# Substitutions in a nanobody against an AraC-type domain

An arginine projects from a helix of the target, an AraC-type arabinose-binding/dimerisation domain-containing protein from Enterobacterales, beside a set of strands rich in phenylalanine. The binder modelled against this surface is a 121-residue nanobody (VHH). All structures and outcomes here come from structure prediction, and no binding has been measured.

Target sequence: MTTTLSFSFQHRPLVPFAHDYAHGDQEDWHQHDCAQLLHILSGVVRVATPVGYWVVPPGRGVWLPAGTPHALRMTGNVAARTLFIDPLARADLPAGCQIVQITPLLRELIVSSRRWRNAMPPPAATKEFMN

Starting nanobody: QVQLVESGGGLVQAGGSLRLSCAASGRTSGINEMGWFRQAPGKEREFVAVVDLIEGYTDYAHSVKGRFTISRDNAKNTVYLQMNSLKPEDTAVYYCAVLRPFGGELEVHYWGQGTQVTVSS

Folding the sequences together gives this model.
């Protein structure tokens, strides 16, 4: 059977996704060439990497640099909103994994971004994240 | 460990309509996107439509935009593809798929077995 097919969001600096998990759900170890900002709206996510573990509560996010192997485990029902970021979009993206503060404006942009996932993000949304 | 069962395919005259259904069963928690792909004889499988099961956002291949509508019933873990104004070039096996994010792309995680749609002129 066919293993994997992808359709591309090429030429976009940011690609947003929404994911809701049930308690006890997991994502096995994986990695990808883009950076990731994983923002948690509800529930708690434990993120494992080769260099550490992060527990991400509601209202926080975790930054995962491009190429970072990671695995996820969910406690409680988890609402997650992820941005995948082209590492070449900015020179000053953080080089290490870290918990990040999500401002109220950035949270609303992340949550609402689904409307433009398959198109260029609006300039205002791009400017807010890139600043 | 997700099984996808498509139904609703068949033979229809050009200009007609069909509605495909795809029911997901098994370990369905964590499914965030479902969609449809199609494969005509001698061609590569191509994207048709996708719906985000969390917020209902949809997207379509250019060739079907305005004619096809994807929808969902989350209580039944089922997605539908309403196909109107069918053309002979829509003839293909239609596959349901579960997709997950991977590095800014959507990867197909599970495929259905497919259902034949044949549009006669």
């Amino acid at each position: 059977m066919t293993t994997t097919l992808s359709f591309s969001f090429q030429h976009r600096p940011l690609v947003p996704f929404a994911h809701d998990y049930a308690h006890g759900d997991q994502e096995d170890w994986h990695q990808h060439d883009c950076a990731q900002l994983l923002h948690i709206l509800s529930g708690v996510v434990r993120v494992a990497t080769p260099v550490g573990y992060w527990v991400v509560p509601p209202g926080r996010g975790v930054w995962l640099p491009a190429g970072t192997p990671h695995a996820l485990r969910m406690t409680g029902n988890v609402a997650a909103r992820t941005l995948f970021i082209d590492p070449l979009a900015r020179a000053d993206l953080p080089a290490g994994c870290q918990i990040v503060q999500i401002t109220p404006l950035l949270r609303e942009l992340i949550v609402s971004s689904r409307r433009w996932r398959n198109a260029m993000p609006p300039p205002a949304a791009t400017k807010e994240f890139m600043n | 460990q997700v099984q996808l069962v498509e139904s609703g395919g068949g033979l229809v005259q050009a200009g007609g309509s069909l509605r495909l259904s795809c029911a997901a069963s098994g370990r369905t928690s964590g499914i965030n996107e479902m969609g449809w792909f199609r494969q005509a004889p001698g061609k590569e499988r191509e994207f048709v439509a996708v719906v985000d099961l969390i917020e209902g956002y949809t997207d379509y291949a250019h060739s079907v935009k305005g004619r096809f509508t994807i929808s969902r019933d989350n209580a039944k873990n089922t997605v539908y593809l309403q196909m109107n104004s069918l053309k002979p070039e829509d003839t293909a096996v239609y596959y349901c798929a579960v997709l997950r994010p991977f590095g800014g792309e959507l990867e197909v995680h599970y495929w259905g077995q497919g259902t034949q749609v044949t549009v006669s002129s």

Numbering is sequential along each chain, rather than by an antibody scheme. That arginine is target Arg117, initially paired with binder Glu33. All substitutions are in the binder, and each trial is built on and compared with the running best.

Trial 1. With p.Tyr57Gln, predicted binding is reduced. Tyr57 in CDR2 lies against target Arg114 and Arg115, whereas the glutamine variant cannot be placed reliably. In this background, the ring may offer the long arginine side chains a useful flat surface.

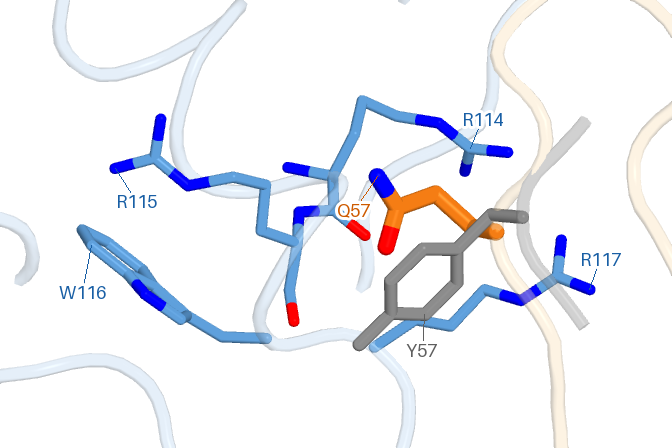
The p.Tyr57Gln site near target Arg114 and Arg115, with the old side chain gray, the new one orange and target residues blue. Here and below, any dashes link polar atoms that lie close in one sampled model; the discussion ignores those that don't recur across predictions.

Trial 2. Predicted affinity decreases sharply with p.Asp52Glu + p.Glu105Lys + p.Leu106Trp + p.Val108Ala. Beforehand, Asp52 forms a salt bridge with target Arg114. In CDR3, Glu105 touches target Ser8, Leu106 sits among target Phe7, Phe9 and Phe17, and Val108 pairs with the backbone of target Leu5. No dependable complex emerges, and no single substitution can be blamed.

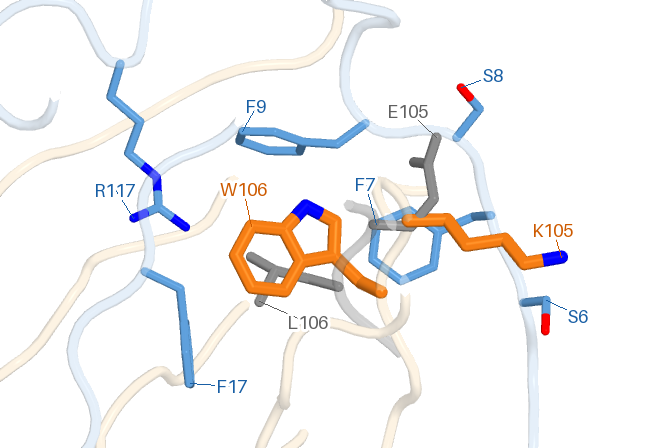
p.Leu106Trp and p.Glu105Lys near target Phe7, Ser8, Phe9 and Phe17.

Trial 3. For p.Asn32Ser + p.Ile54Ala, predicted binding is improved. Ser32 in CDR1 keeps the contact with target His19 and adds a hydrogen bond to the backbone of target Ala18. Ala54 in CDR2 touches only Ala18, where isoleucine also reached target His19 and Asp20. Binder Gly30 gains a backbone bond with Asp20, suggesting that smaller side chains let the loops approach this strand. Both substitutions enter the running best.

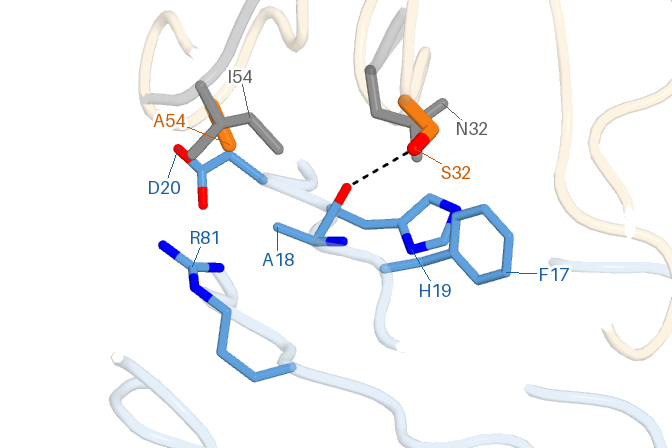
p.Ile54Ala and p.Asn32Ser beside target Ala18, His19 and Asp20.

Trial 4. p.Leu106Pro greatly reduces predicted binding. Leu106 now pairs with the backbone of target Leu5 and nestles against target Leu5, Phe7 and Phe17. The variant has no trustworthy placement. Proline lacks an amide hydrogen and probably disrupts both strand pairing and hydrophobic fit.

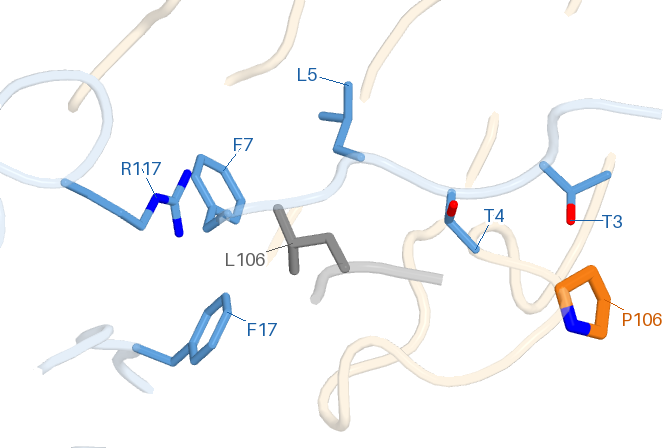
p.Leu106Pro laid onto the earlier pose, near target Leu5, Phe7 and Phe17.

Trial 5. With p.Gly104Val, predicted affinity decreases steeply. Gly104 in CDR3 makes a backbone hydrogen bond with target Phe7, and the valine variant gives no reliable complex. A β-branched residue may favor a loop shape that fits poorly here.

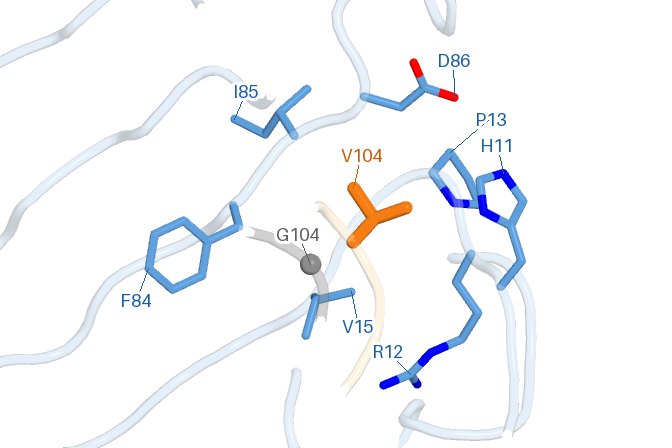
p.Gly104Val near target Pro13, Val15 and Phe84.

Trial 6. Predicted binding is strongly reduced by p.Gly30Leu + p.Glu33Trp + p.Tyr57Asp + p.Val108Asn. The original residues supply, respectively, a backbone bond to target Asp20, salt bridges to target Arg114 and Arg117, packing on the helix, and backbone pairing with target Thr3. The variant's position is uncertain. Losing the charge of Glu33 is one plausible cause, but it is not isolated.

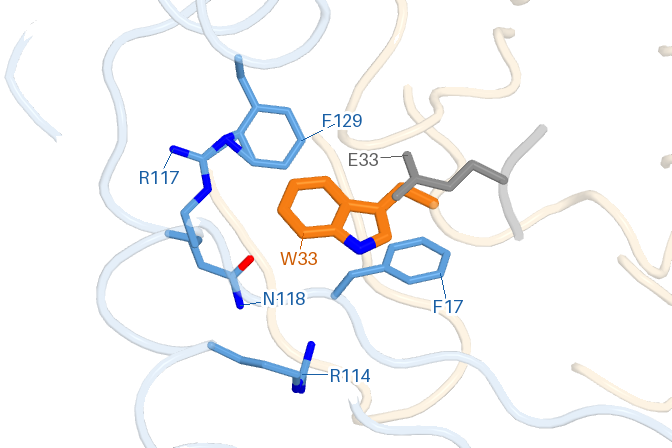
p.Glu33Trp near target Phe17, Arg114 and Arg117.

Trial 7. With p.Tyr57Gln + p.Asp59Asn + p.Phe102Tyr + p.Glu105Lys, predicted affinity increases. Gln57 moves from target Arg114 and Arg115 to Arg117 and Asn118, hydrogen-bonding with the latter. Asn59 exchanges target Asn118 for hydrogen bonds to Arg117 and packing on target Phe7 and Pro123. Tyr102 reaches target His30 and the Gln31 backbone, which phenylalanine only grazed. Lys105 keeps target Ser6 and adds a salt bridge to target Glu128. The backbone bonds gained in trial 3 disappear.

All four substitutions join the running best, and the credit cannot be divided. Since p.Tyr57Gln alone reduces predicted binding in trial 1, its effect may depend on its neighbors.

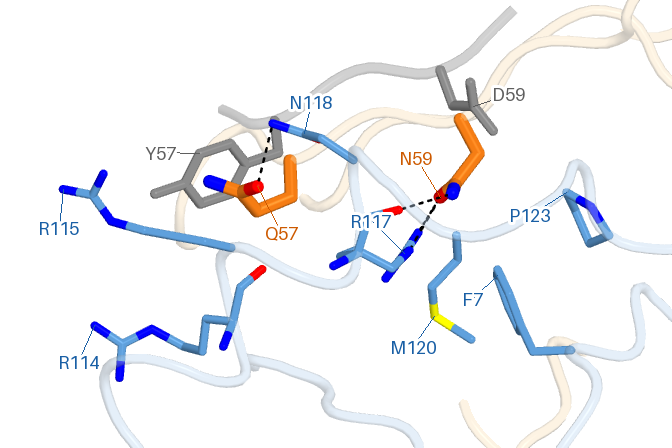
p.Asp59Asn and p.Tyr57Gln beside target Arg117, Asn118 and Pro123.

Trial 8. The reversion p.Ser32Asn reduces predicted binding. Asparagine keeps target His19 and even adds a hydrogen bond to the target Ala18 backbone, while several contacts elsewhere are traded. The contacts do not readily explain the loss, but serine is preferred here.

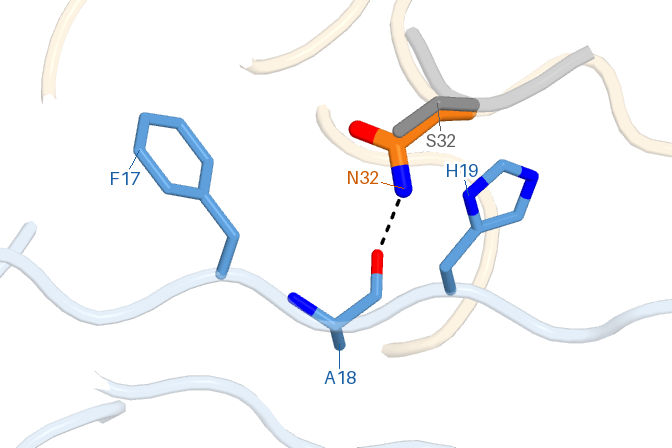
p.Ser32Asn beside target Phe17, Ala18 and His19.

Trial 9. Predicted affinity decreases markedly with p.Asp52His + p.Pro101Met. His52 hydrogen-bonds to target Asp20, where aspartate made only marginal contacts. Met101 in CDR3 extends beyond proline's partner, target Phe17, to target His19, Tyr21 and Glu27. However, the binder shifts and Glu33 loses its salt bridge to target Arg117, so the local gains may come at the expense of overall fit.

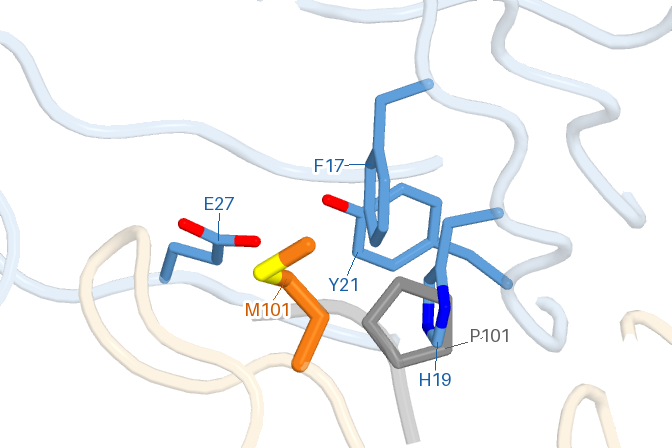
p.Pro101Met near target Phe17, His19, Tyr21 and Glu27, with the old binder laid onto the new pose.

Trial 10. For p.Ser29Lys + p.Glu33Arg + p.Glu107Gly + p.Val108Glu, predicted binding is greatly reduced. Ser29 has little contact to lose, but Glu33 pairs with target Arg117, and Glu107 and Val108 lie along the target's N-terminal strand. No credible pose remains. Repulsion between the new Arg33 and target Arg117 is a likely contributor, though not tested alone.

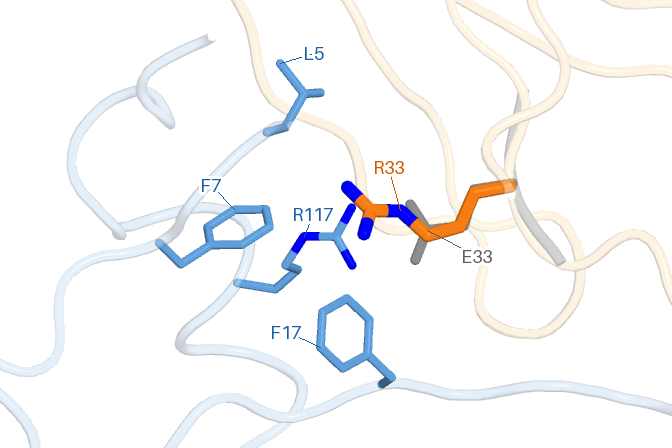
p.Glu33Arg laid onto the earlier pose, near target Phe17 and Arg117.

Trial 11. p.Gly104Pro improves predicted binding. Gly104 by now only brushes the target, whereas proline packs against target His32, Cys34 and Phe84. Its compact ring plausibly fills this patch and stiffens CDR3. The contrast with valine in trial 5 suggests that shape matters more than hydrophobicity alone, although the backgrounds differ. Pro104 enters the running best.

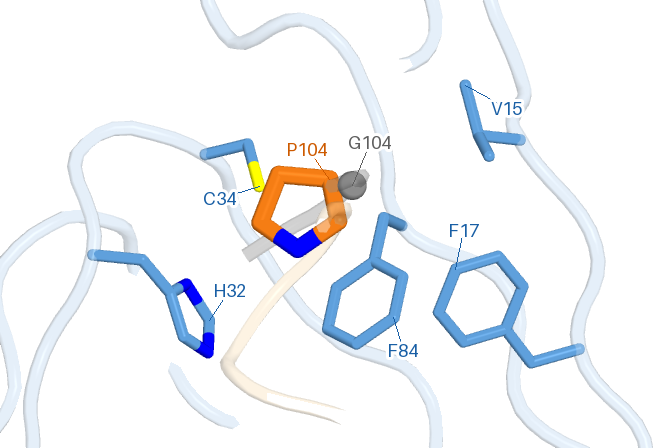
p.Gly104Pro beside target His32, Cys34 and Phe84.

Trial 12. With p.Gly30Phe + p.Tyr102Ile, predicted binding is essentially unchanged. Phe30 loses glycine's backbone bond to target His19, and Ile102 gives up tyrosine's packing on target His30 and Met130. New hydrogen bonds from binder Ser29 and Ser32 to His19 may compensate. Neither substitution is kept.

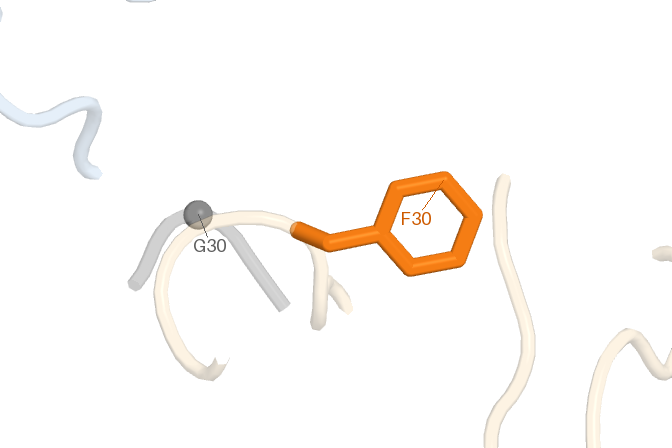
p.Gly30Phe, with the old binder laid onto the new pose and no target residue close enough to be drawn.

Trial 13. Predicted affinity decreases sharply with p.Ser32Thr. Serine rests against target His19, while the threonine variant cannot be positioned with confidence. Together with trial 8, this suggests little room for a larger side chain.

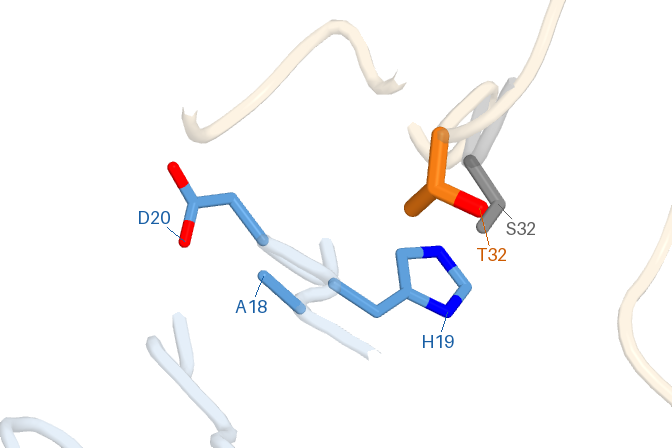
p.Ser32Thr laid onto the earlier pose, near target Ala18, His19 and Asp20.

Trial 14. p.Arg27Leu + p.Thr58Ile + p.Asn59Tyr + p.Gly103Ser strongly reduces predicted binding. Arg27 forms a salt bridge with target Asp25, Thr58 and Asn59 hydrogen-bond to target Asn118 and Arg117, and Gly103 makes only glancing contacts. The variant yields no reliable complex, possibly because several polar links are disturbed at once.

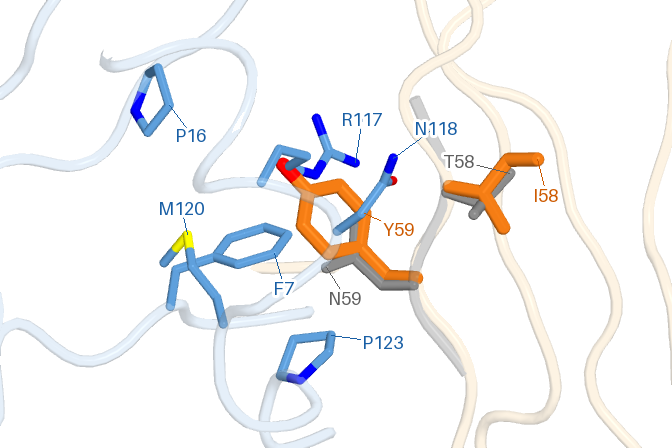
p.Asn59Tyr and p.Thr58Ile laid onto the earlier pose, near target Arg117, Asn118 and Pro123.

Trial 15. With p.Leu99Phe, predicted binding is much reduced. Leu99 in CDR3 packs against target Leu5, but phenylalanine finds no stable partner. The binder shifts, and its framework residues Phe37 and Phe47 lose target Thr3 and Leu5. The ring is probably too bulky for this hydrophobic cluster.

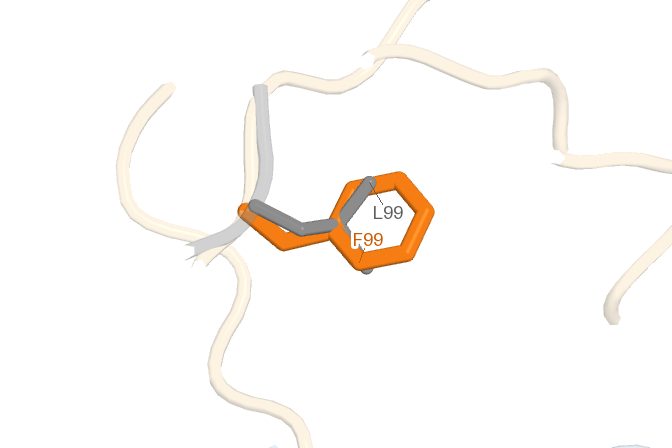
p.Leu99Phe, with the old binder laid onto the new pose and no target residue close enough to be drawn.

Trial 16. Predicted affinity decreases greatly with p.Ser29Tyr + p.Tyr102Gln + p.Lys105Thr + p.Glu107Tyr. Tyr29 gains packing on target Ala22, and Gln102 keeps target His30 but loses Met130. Tyr107 trades target Thr2 and Met130 for Thr4. Thr105 retains target Ser6 but cannot form the salt bridge to target Glu128, a loss that may contribute.

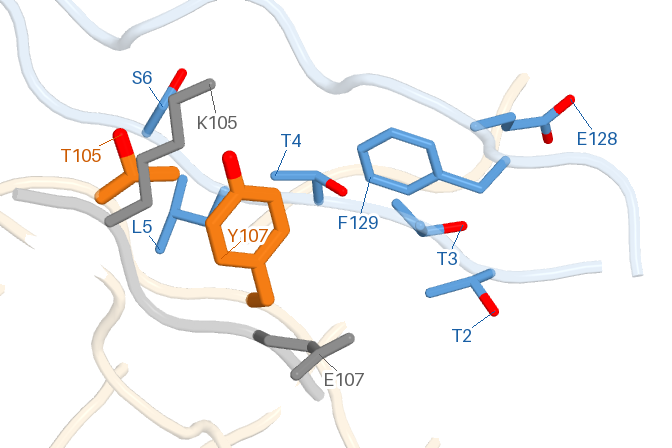
p.Lys105Thr and p.Glu107Tyr near target Thr2, Thr4, Ser6 and Glu128.

Trial 17. For p.Leu106Phe, predicted binding is strongly reduced. Phenylalanine preserves the backbone bond with target Leu5 and the packing on target Phe7 and Phe17, so its own contacts do not explain the result. Binder Pro101 loses Phe17 and Gly30 loses target His19, hinting that the larger ring displaces other parts of the interface.

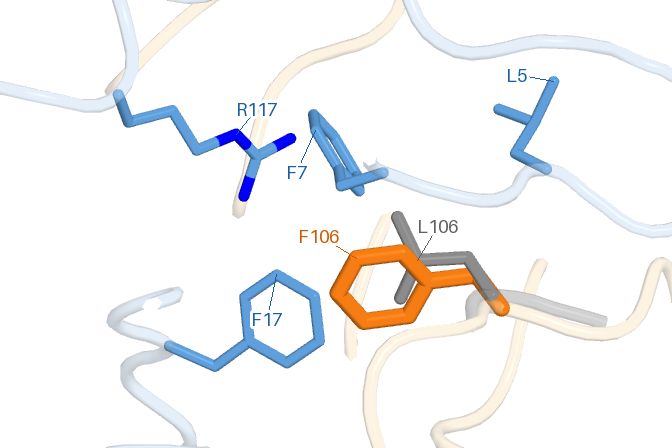
p.Leu106Phe beside target Leu5, Phe7 and Phe17.

Trial 18. With p.Pro101Ala + p.Gly103Ala + p.Glu107Asn + p.Val108Ile, predicted affinity decreases steeply. Beforehand, Pro101 contacts target Phe17 and His19, Gly103 skims the surface, Glu107 touches target Thr2 and Met130, and Val108 pairs with target Thr3. No dependable pose is found. These modest changes may together reshape CDR3.

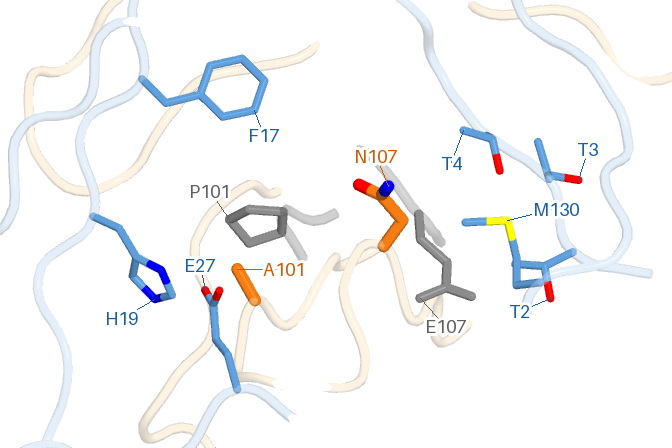
p.Glu107Asn and p.Pro101Ala laid onto the earlier pose, near target Thr2, Phe17, His19 and Met130.

The overall best is the design from trial 11, carrying p.Asn32Ser + p.Ile54Ala + p.Tyr57Gln + p.Asp59Asn + p.Phe102Tyr + p.Gly104Pro + p.Glu105Lys. Its predicted binding is greatly improved over the start, and its interface is modelled with confidence.

Final nanobody: QVQLVESGGGLVQAGGSLRLSCAASGRTSGISEMGWFRQAPGKEREFVAVVDLAEGQTNYAHSVKGRFTISRDNAKNTVYLQMNSLKPEDTAVYYCAVLRPYGPKLEVHYWGQGTQVTVSS

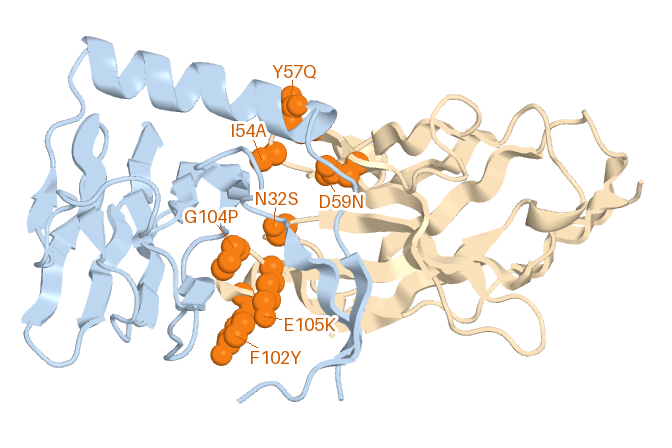
The final complex, with the target pale blue, the binder pale orange and side chains that differ from the start as orange spheres.

The predictions favor a CDR3 that pairs with the target's N-terminal strand through the backbones of Leu106 and Val108. Leucine suits binder position 99 against target Leu5, and position 106 against target Phe7 and Phe17. Proline suits position 104 against target His32, Cys34 and Phe84, and serine suits position 32 beside target His19. Single substitutions support these side-chain preferences.

The polar preferences are less certain, resting on contacts and combined substitutions. Binder Glu33, Asp52 and Glu55 offer negative charge to target Arg117, Arg114 and Arg81, while Gln57, Thr58 and Asn59 hydrogen-bond to target Arg117 and Asn118. Binder Arg27 and Lys105 complement target Asp25 and Glu128.

The predictions disfavor phenylalanine at binder positions 99 and 106, proline at 106, valine at 104, and threonine or asparagine at 32. Extra contacts are unlikely to help if they displace the binder.